Designing a minibinder for an HTH merR-type domain-containing protein

The target was an HTH merR-type domain-containing protein.

Target sequence: MALMTIGKLSGATAVKVTTIRYYESIGLLDEPQRSASGQRLYAGDSVERLRFIRHARDLGFPVSAVRELISLQVEPGRECVLVDQIARRQLDEVRRRLTQLEALEAELKRMIRACEGGKIGSCSVLAALGQHENCLHEQHDGAEVLAGLPSRGA

Starting binder sequence: NAFKEFIEEFKFIIEQGGIEDVEEAEDLFEELMEMLFEDDDDDEIDEEEMDEFLEFFEEFMEAIKKKKKQ

Structure prediction before any mutation:
Amino acid sequence: MALMTIGKLSGATAVKVTTIRYYESIGLLDEPQRSASGQRLYAGDSVERLRFIRHARDLGFPVSAVRELISLQVEPGRECVLVDQIARRQLDEVRRRLTQLEALEAELKRMIRACEGGKIGSCSVLAALGQHENCLHEQHDGAEVLAGLPSRGA
Amino acid sequence: NAFKEFIEEFKFIIEQGGIEDVEEAEDLFEELMEMLFEDDDDDEIDEEEMDEFLEFFEEFMEAIKKKKKQ
């Protein structure tokens, strides 16, 4: 009923103005009315929709899933089965991301163990990583070369 | 213009075959939007830069859709 500017909408929902315009451009949020001066004016139901979008995005639902959830709100009384299917797809994605993060964790642990077992007492993890890919060292510090791999210049 | 240079770099990277899914592109462009436009004050938004970003997004989405139809 009451119309509000994009700035008031942003303040009411804690969503940045640029993000509101982006959601408008991809159809998650309806196109606003324009005042005589061309200013964007949003209806009051935009607050509820934008809060819903933000909450779902905070939980990690992709935009495509948010789009599906919004379509279900238009028909209250739709089956929880459809919502359950959307949540299960998101759970599968979370599981995939967890697997990737576990692989990264294992790799970082291996790099850290390589430094702890080395004779490079002052070597940082970043320096050890750089030396592993490129065995060139500045002569300023007299750095130790990791055993086993000669420089390619041989 | 730093904004235009940044967009051109992303456009080049994406054109190298980094993103082919409309839904993945929408998530990516939300992240780009939030990164490029960190201004929390609605009165200070650069409308020209925002319009340029949205035009870039539309061109990219059309390219993805065209590739999928083939």
């Amino acid at each position: 009923m009451a119309l509000m500017t994009i700035g008031k909408l942003s303040g009411a929902t804690a969503v940045k103005v640029t993000t509101i315009r982006y959601y408008e451009s991809i159809g998650l949020l309806d196109e606003p009315q324009r005042s005589a001066s061309g200013q964007r004016l949003y209806a009051g139901d935009s607050v509820e929709r934008l809060r819903f979008i933000r909450h779902a995005r905070d939980l990690g639902f992709p935009v495509s899933a948010v789009r599906e959830l919004i379509s279900l709100q238009v028909e209250p009384g739709r089956e929880c089965v459809l919502v359950d299917q959307i949540a299960r797809r998101q759970l599968d994605e979370v599981r995939r991301r967890l697997t990737q993060l576990e692989a990264l964790e294992a790799e970082l642990k291996r790099m850290i163990r390589a430094c702890e077992g080395g004779k490079i007492g002052s070597c940082s993890v970043l320096a050890a990583l750089g030396q592993h890919e490129n065995c060139l060292h500045e002569q300023h510090d007299g750095a130790e070369v990791l055993a086993g791999l000669p420089s390619r210049g041989a | 213009n730093a904004f235009k240079e940044f967009i051109e770099e992303f456009k080049f990277i994406i054109e190298q075959g980094g993103i082919e899914d409309v839904e993945e592109a929408e998530d990516l462009f939300e992240e780009l939007m939030e990164m490029l436009f960190e201004d929390d004050d609605d009165d200070e938004i650069d409308e020209e830069e925002m319009d340029e970003f949205l035009e870039f997004f539309e061109e990219f989405m059309e390219a993805i859709k065209k590739k999928k139809k083939q």

All structures and outcomes described here were predicted by a model, and none was measured in an experiment.

The first mutant, made with the starting binder as the parent sequence, carried Asp42Glu and was predicted to be harmless. In a binder loop, Asp42 had rested against target Val17. The longer glutamate also reached target Ile6 and hydrogen-bonded to the backbone of Gly7, while binder Leu54 met target Tyr22. These added contacts brought no clear gain, so the swap was not kept.

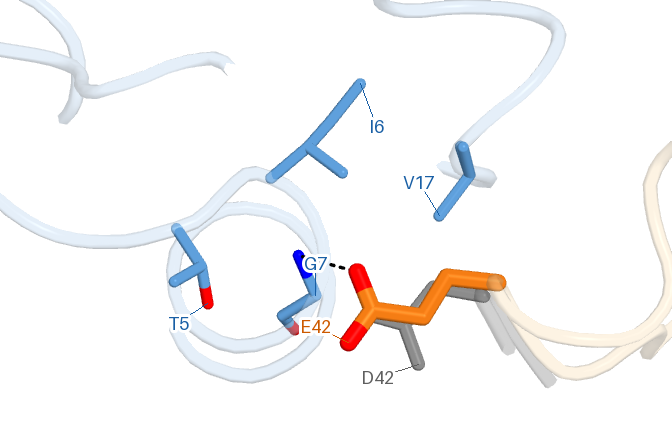
Asp42Glu, with the old side chain in gray, the new one in orange and target Thr5, Ile6, Gly7 and Val17 in blue. These views use one predicted model apiece and draw its polar contacts as dashes; the description keeps to bonds found in a majority of the models.

Glu26Asp, Glu30Leu, Phe37Leu and Glu47Trp together were predicted to impair binding. In the binder's second helix, Glu26 had formed a salt bridge with target Arg67, while Glu30 paired with target Arg57 and hydrogen-bonded to Tyr23. The mutant could not be placed reliably, perhaps because aspartate has a shorter reach and leucine can supply neither polar interaction.

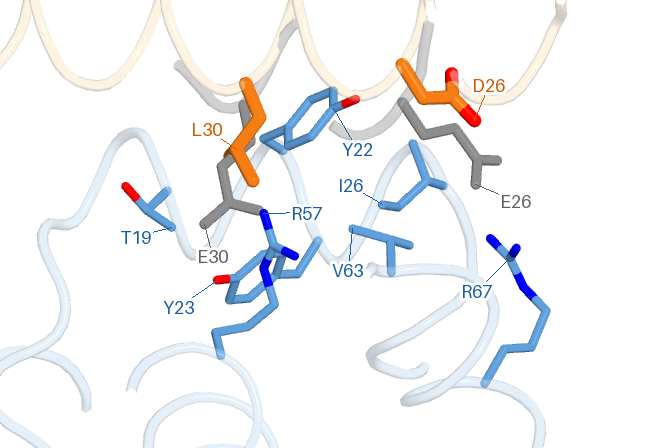
Glu30Leu and Glu26Asp overlaid on the parent pose, near target Tyr23, Arg57 and Arg67.

A mutant combining Glu26Trp, Asp27Leu, Met33Tyr and Asp51Trp underperformed in silico. The three acids had paired with target Arg67, Arg57 and Arg21, respectively, and Met33 had lain against target Thr18 and Tyr22. No dependable complex emerged, plausibly because bulky neutral groups had replaced complementary charges.

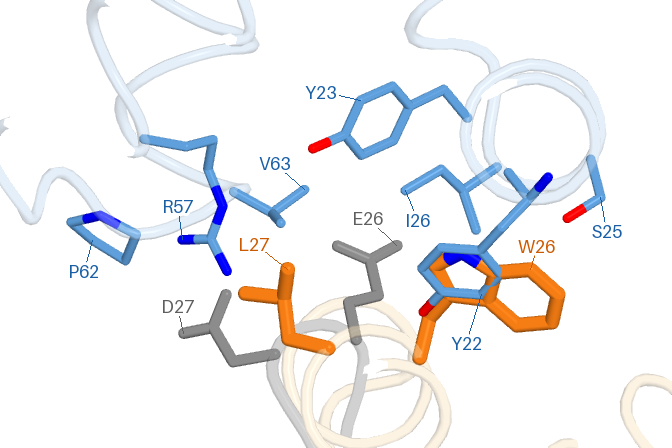
Glu26Trp and Asp27Leu overlaid on the parent pose, near target Tyr22, Arg57 and Val63.

Predicted affinity was lower with Ala25Pro, Phe37Tyr, Glu47Ala and Asp51Ile. Glu47 and Asp51, in the binder's third helix, had both formed salt bridges with target Arg21. Ala25 had only grazed target Tyr22, but proline can distort a helix, so either that or the lost charges might explain why the pose became uncertain.

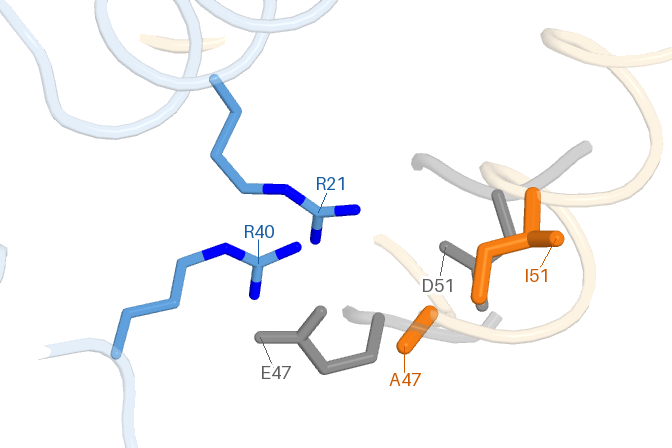
Asp51Ile and Glu47Ala overlaid on the parent pose, near target Arg21 and Arg40.

The pair Phe37Tyr and Glu47Trp was predicted to be damaging. One swap added a hydroxyl to a loop ring that had leaned on target Thr18, and the other removed a charged partner of target Arg21. The model found no convincing arrangement, and the two effects could not be separated.

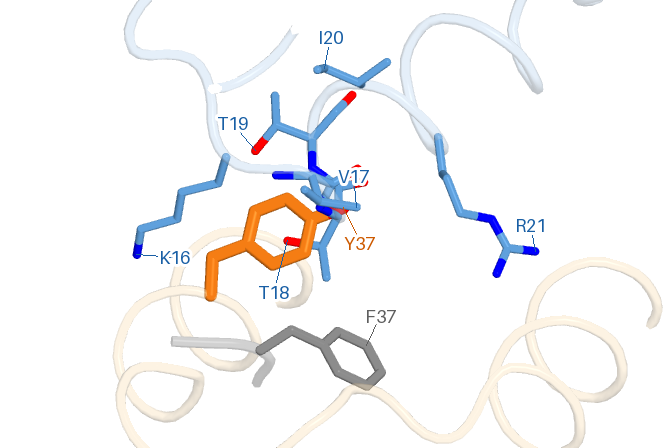
Phe37Tyr overlaid on the parent pose, near target Lys16, Thr18 and Arg21.

Glu23Gln with Phe29Trp was predicted to be harmful. These second-helix positions had touched target Ser64 and Tyr22, respectively. Tryptophan may have crowded the tyrosine, although the mutant's placement was unresolved and the lost charge could also have mattered.

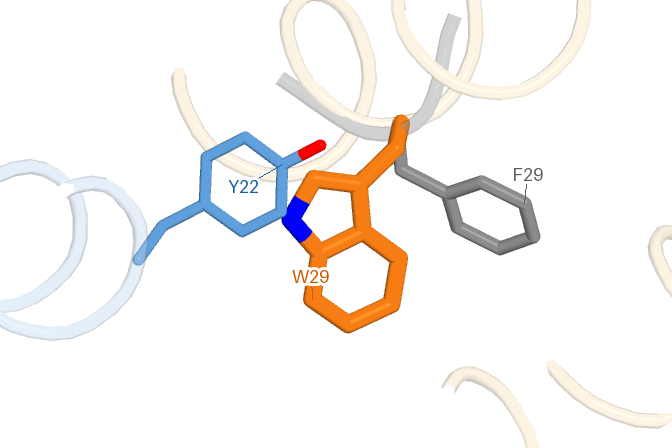
Phe29Trp overlaid on the parent pose, beside target Tyr22.

The single swap Glu58His was predicted to improve binding, and this mutant became the parent sequence. Neither residue at this third-helix position held a steady contact with the target. Elsewhere, binder Phe37 gained a backbone hydrogen bond to target Lys16, and binder Leu54 settled against target Arg21 and Tyr22. The benefit was presumably indirect, perhaps from reduced repulsion within a very acidic binder.

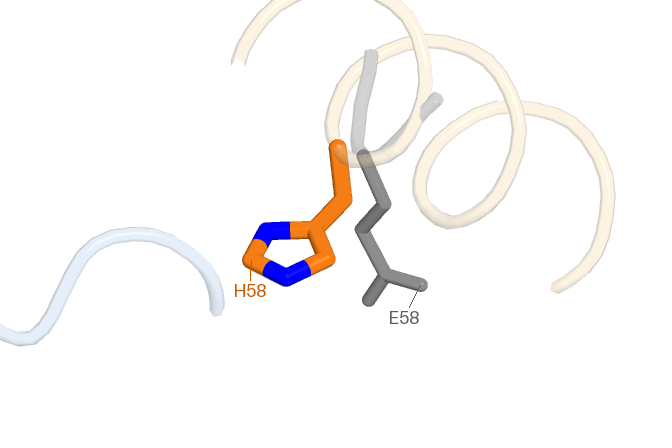
Glu58His, with no target residue near enough to draw.

Glu26Ala and Glu34Lys together were predicted to be severely damaging. Besides pairing with target Arg67, Glu26 had touched Val63 and made a backbone hydrogen bond to Tyr22. Binder Glu34 had engaged target Lys16 and formed a salt bridge with Arg152. Removing one negative charge and reversing another probably suited this basic surface poorly, and no reliable pose remained.

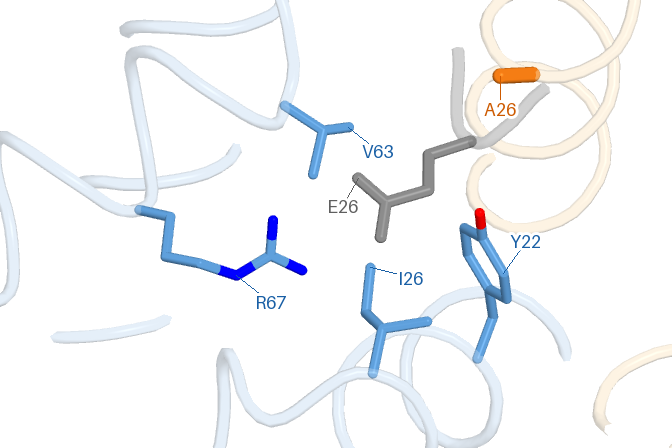
Glu26Ala overlaid on the parent pose, near target Tyr22, Val63 and Arg67.

The mutant bearing Phe29Leu and Leu54Ile underperformed the parent sequence in silico. Both original residues had pressed against target Tyr22, and Leu54 also met target Arg21 and Ser25. The swaps preserved hydrophobicity yet left the pose in doubt, suggesting that shape mattered. Isoleucine branches closer to the backbone than leucine and packs differently.

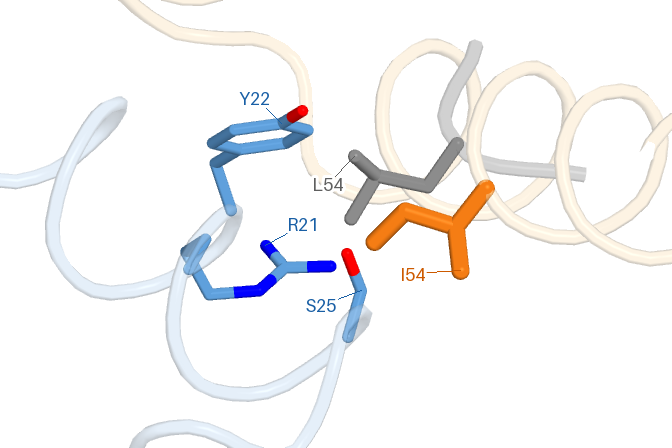
Leu54Ile beside target Arg21, Tyr22 and Ser25.

With Glu30Asp and Met50Asp, predicted affinity was far lower. Glu30 had reached target Tyr22, Tyr23 and Arg57, while Met50 in the third helix lay against target Thr18 and Arg21. The complex could not be modelled with confidence. A shortened acid may have missed its partners, and a charge replacing methionine may have been costly to bury.

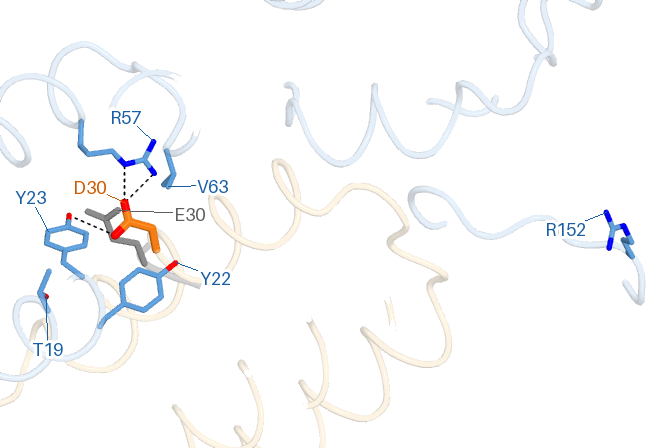
Glu30Asp near target Tyr22, Tyr23 and Arg57.

The combination of Glu26Trp, Glu38Gln, Asp39Ile and Glu47Tyr was predicted to impair binding greatly. Loop residues Glu38 and Asp39 had only brushed target Lys16, as Glu47 had target Arg21 and Arg40, but Glu26 had held the salt bridge to target Arg67. Losing that pair, or so much negative charge overall, could explain why no clear binding mode emerged.

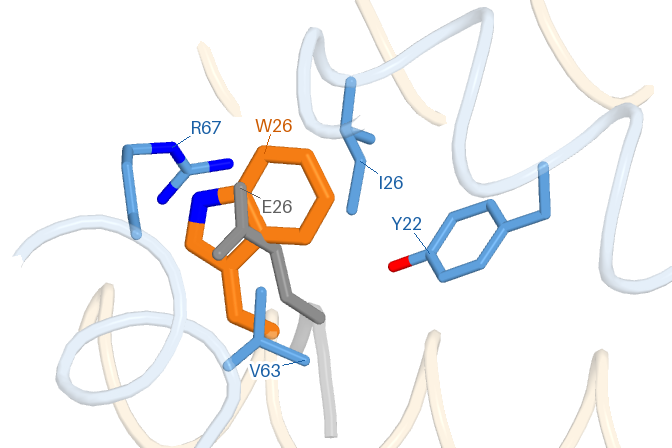
Glu26Trp overlaid on the parent pose, near target Tyr22, Val63 and Arg67.

Phe29Val with Phe57Thr was predicted to be advantageous, and both swaps entered the parent sequence. The two rings, on the second and third helices, had contacted target Tyr22. Val29 retained that contact, Thr57 made no lasting one, and binder Met61 now reached the tyrosine. Smaller side chains may have let the helices fit around it more comfortably.

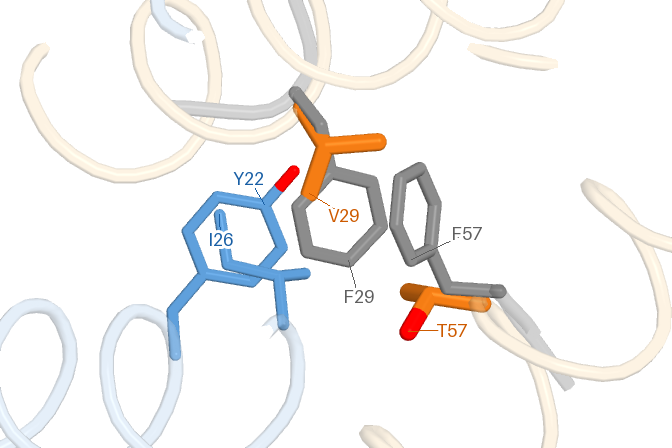
Phe29Val and Phe57Thr near target Tyr22 and Ile26.

Ile13Leu, Asp46Ser, Lys65Arg and Lys66Ala were jointly predicted to be helpful, and all were carried forward. Position 13 lay in the first helix, 46 in a loop, and 65 and 66 in the third helix, none in steady contact with the target before or after. Binder Ile45 lost its contact with target Thr18. The contacts did not explain the gain, and no single swap could be credited.

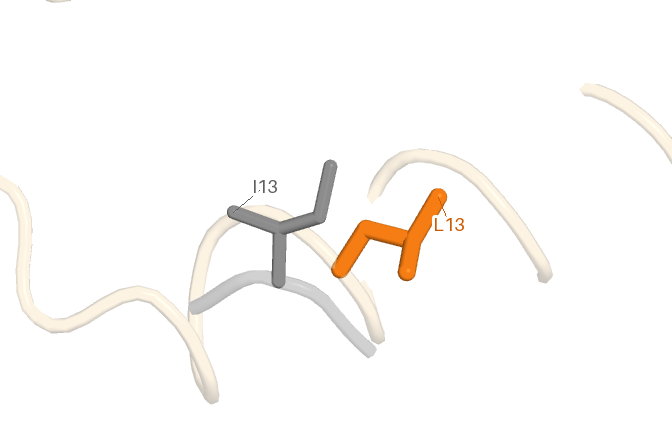
Ile13Leu, with no target residue close enough to show.

Glu34His with Lys68Glu was predicted to be tolerated, leaving the parent sequence unchanged. By now Glu34 hydrogen-bonded to target Thr19 and paired with Arg54, whereas histidine merely skimmed Thr19. Binder Asp42 also stopped packing against target Val17, and position 68 had no stable target contact in either form. Glu34's interactions thus appeared dispensable, unless the new acid at 68 compensated.

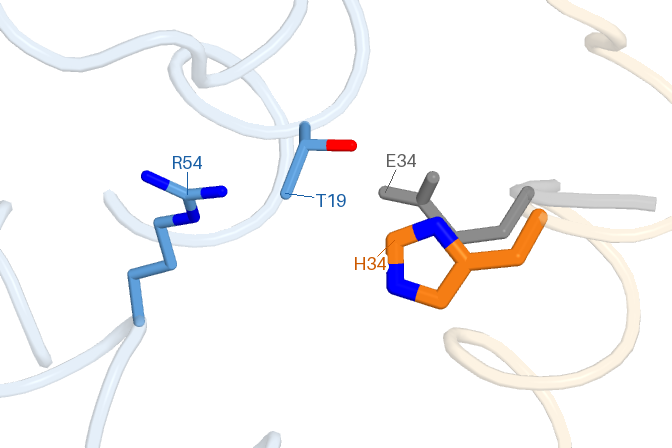
Glu34His beside target Thr19 and Arg54.

A mutant with Val29Phe, Glu30Gly, Met33Leu and Glu34Gly had lower predicted affinity. Phe29 still met target Tyr22, and Leu33 kept methionine's contacts with target Thr18 and Tyr22. The glycines, however, gave up hydrogen bonds to target Thr19 and Tyr23 and salt bridges to Arg54 and Arg57, while binder Asp42 let go of target Val17. Those losses, along with glycine's tendency to loosen helices, offered a likely explanation.

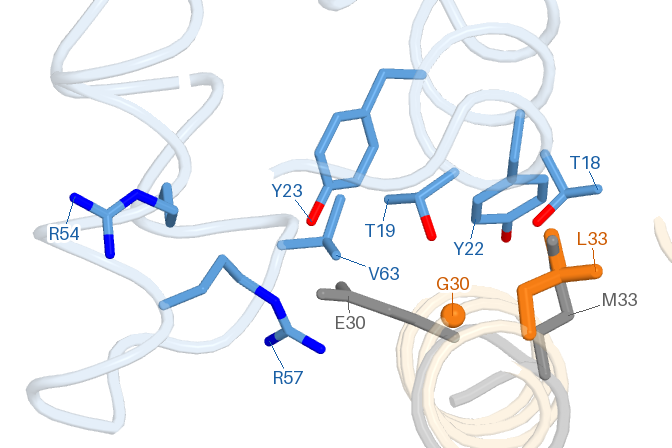
Glu30Gly and Met33Leu near target Thr18, Tyr22, Tyr23, Arg54 and Arg57.

Asp27Ser alone was predicted to be very harmful. From the second helix, the aspartate had paired with target Arg57, rested on Pro62 and accepted a hydrogen bond from the backbone of Val63. Serine is shorter and uncharged, and probably could not fill these roles together. This one change left the binder without a trustworthy pose.

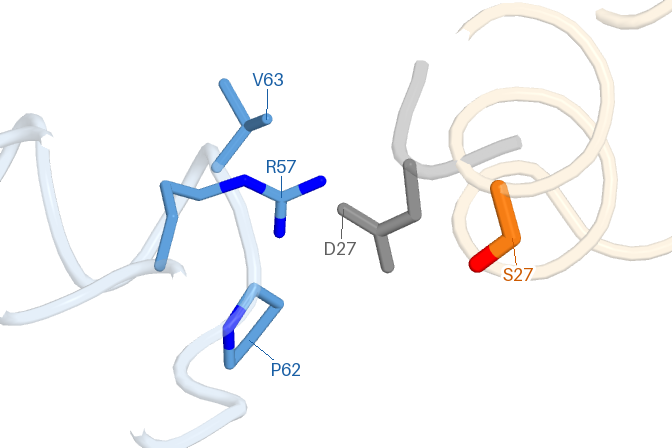
Asp27Ser beside target Arg57, Pro62 and Val63.

The reversion Thr57Phe underperformed in silico and was not kept. Threonine had made no consistent target contact, whereas the restored ring lay against target Tyr22 again. This isolated position 57 and showed that the model preferred threonine in this background despite the extra contact, possibly because the ring crowded its neighbours.

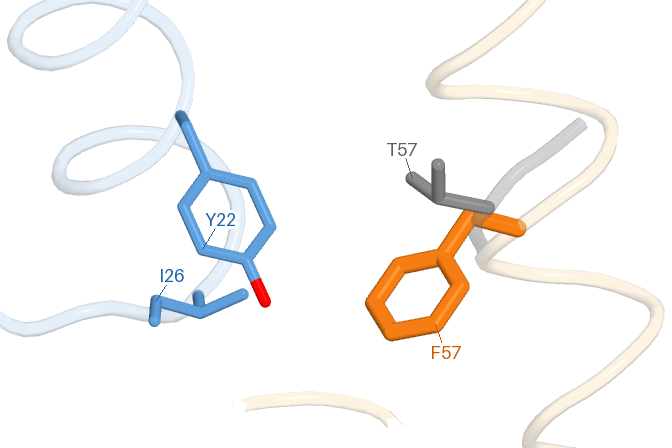
Thr57Phe near target Tyr22 and Ile26.

For Glu47Ser with Asp51Thr, predicted affinity was much lower. Glu47 had formed a salt bridge with target Arg40, and Asp51 another with target Arg21. With small neutral side chains in their place, the binder's position became uncertain, suggesting that one or both acids anchored the third helix.

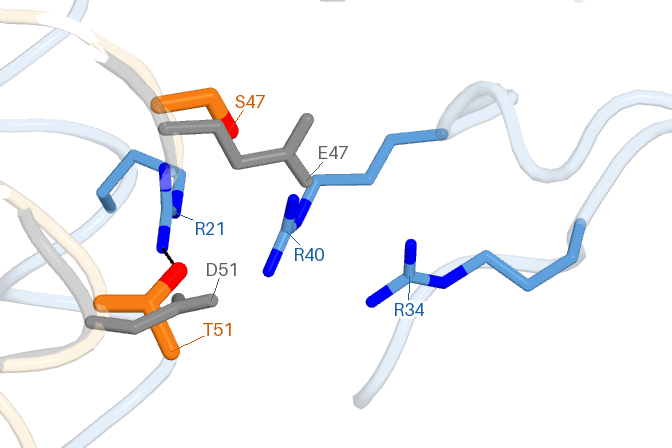
Glu47Ser and Asp51Thr near target Arg21, Arg34 and Arg40.

The best design overall carried Ile13Leu, Phe29Val, Asp46Ser, Phe57Thr, Glu58His, Lys65Arg and Lys66Ala. It far outperformed the starting binder in silico, although its interface was predicted with only moderate confidence.

Final binder sequence: NAFKEFIEEFKFLIEQGGIEDVEEAEDLVEELMEMLFEDDDDDEISEEEMDEFLEFTHEFMEAIRAKKKQ

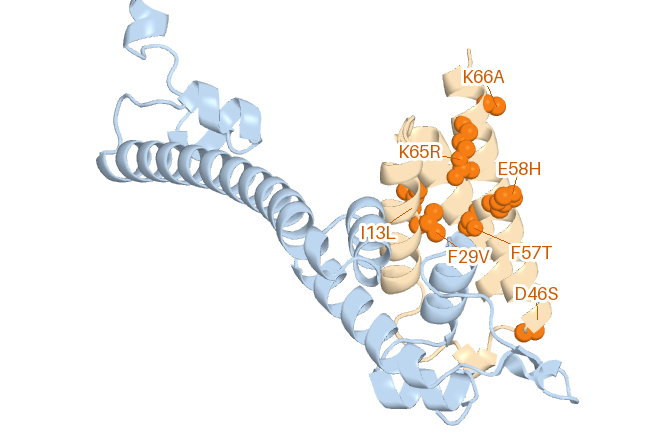
The final complex, with the target in pale blue, the binder in pale orange and side chains that differ from the start as orange spheres.

For this target, the predictions favored a binder that met arginines with acids. The clearest case was binder Asp27, facing target Arg57 and the Val63 backbone. Combined swaps also supported Glu26 opposite target Arg67, Glu30 opposite target Tyr23, Arg54 and Arg57, and Glu47 and Asp51 opposite target Arg40 and Arg21.

Around target Thr18 and Tyr22, the favored design offered nonaromatic hydrophobic side chains at binder Val29, Met33, Met50, Leu54 and Met61. Threonine was preferred to phenylalanine at 57, and histidine to glutamate at 58, though neither steadily touched the target. The predictions argued against neutralizing or shortening the anchoring acids and against adding bulky rings near target Tyr22. More tentatively, they disfavored a charge at binder position 50 and proline or glycine in the second helix.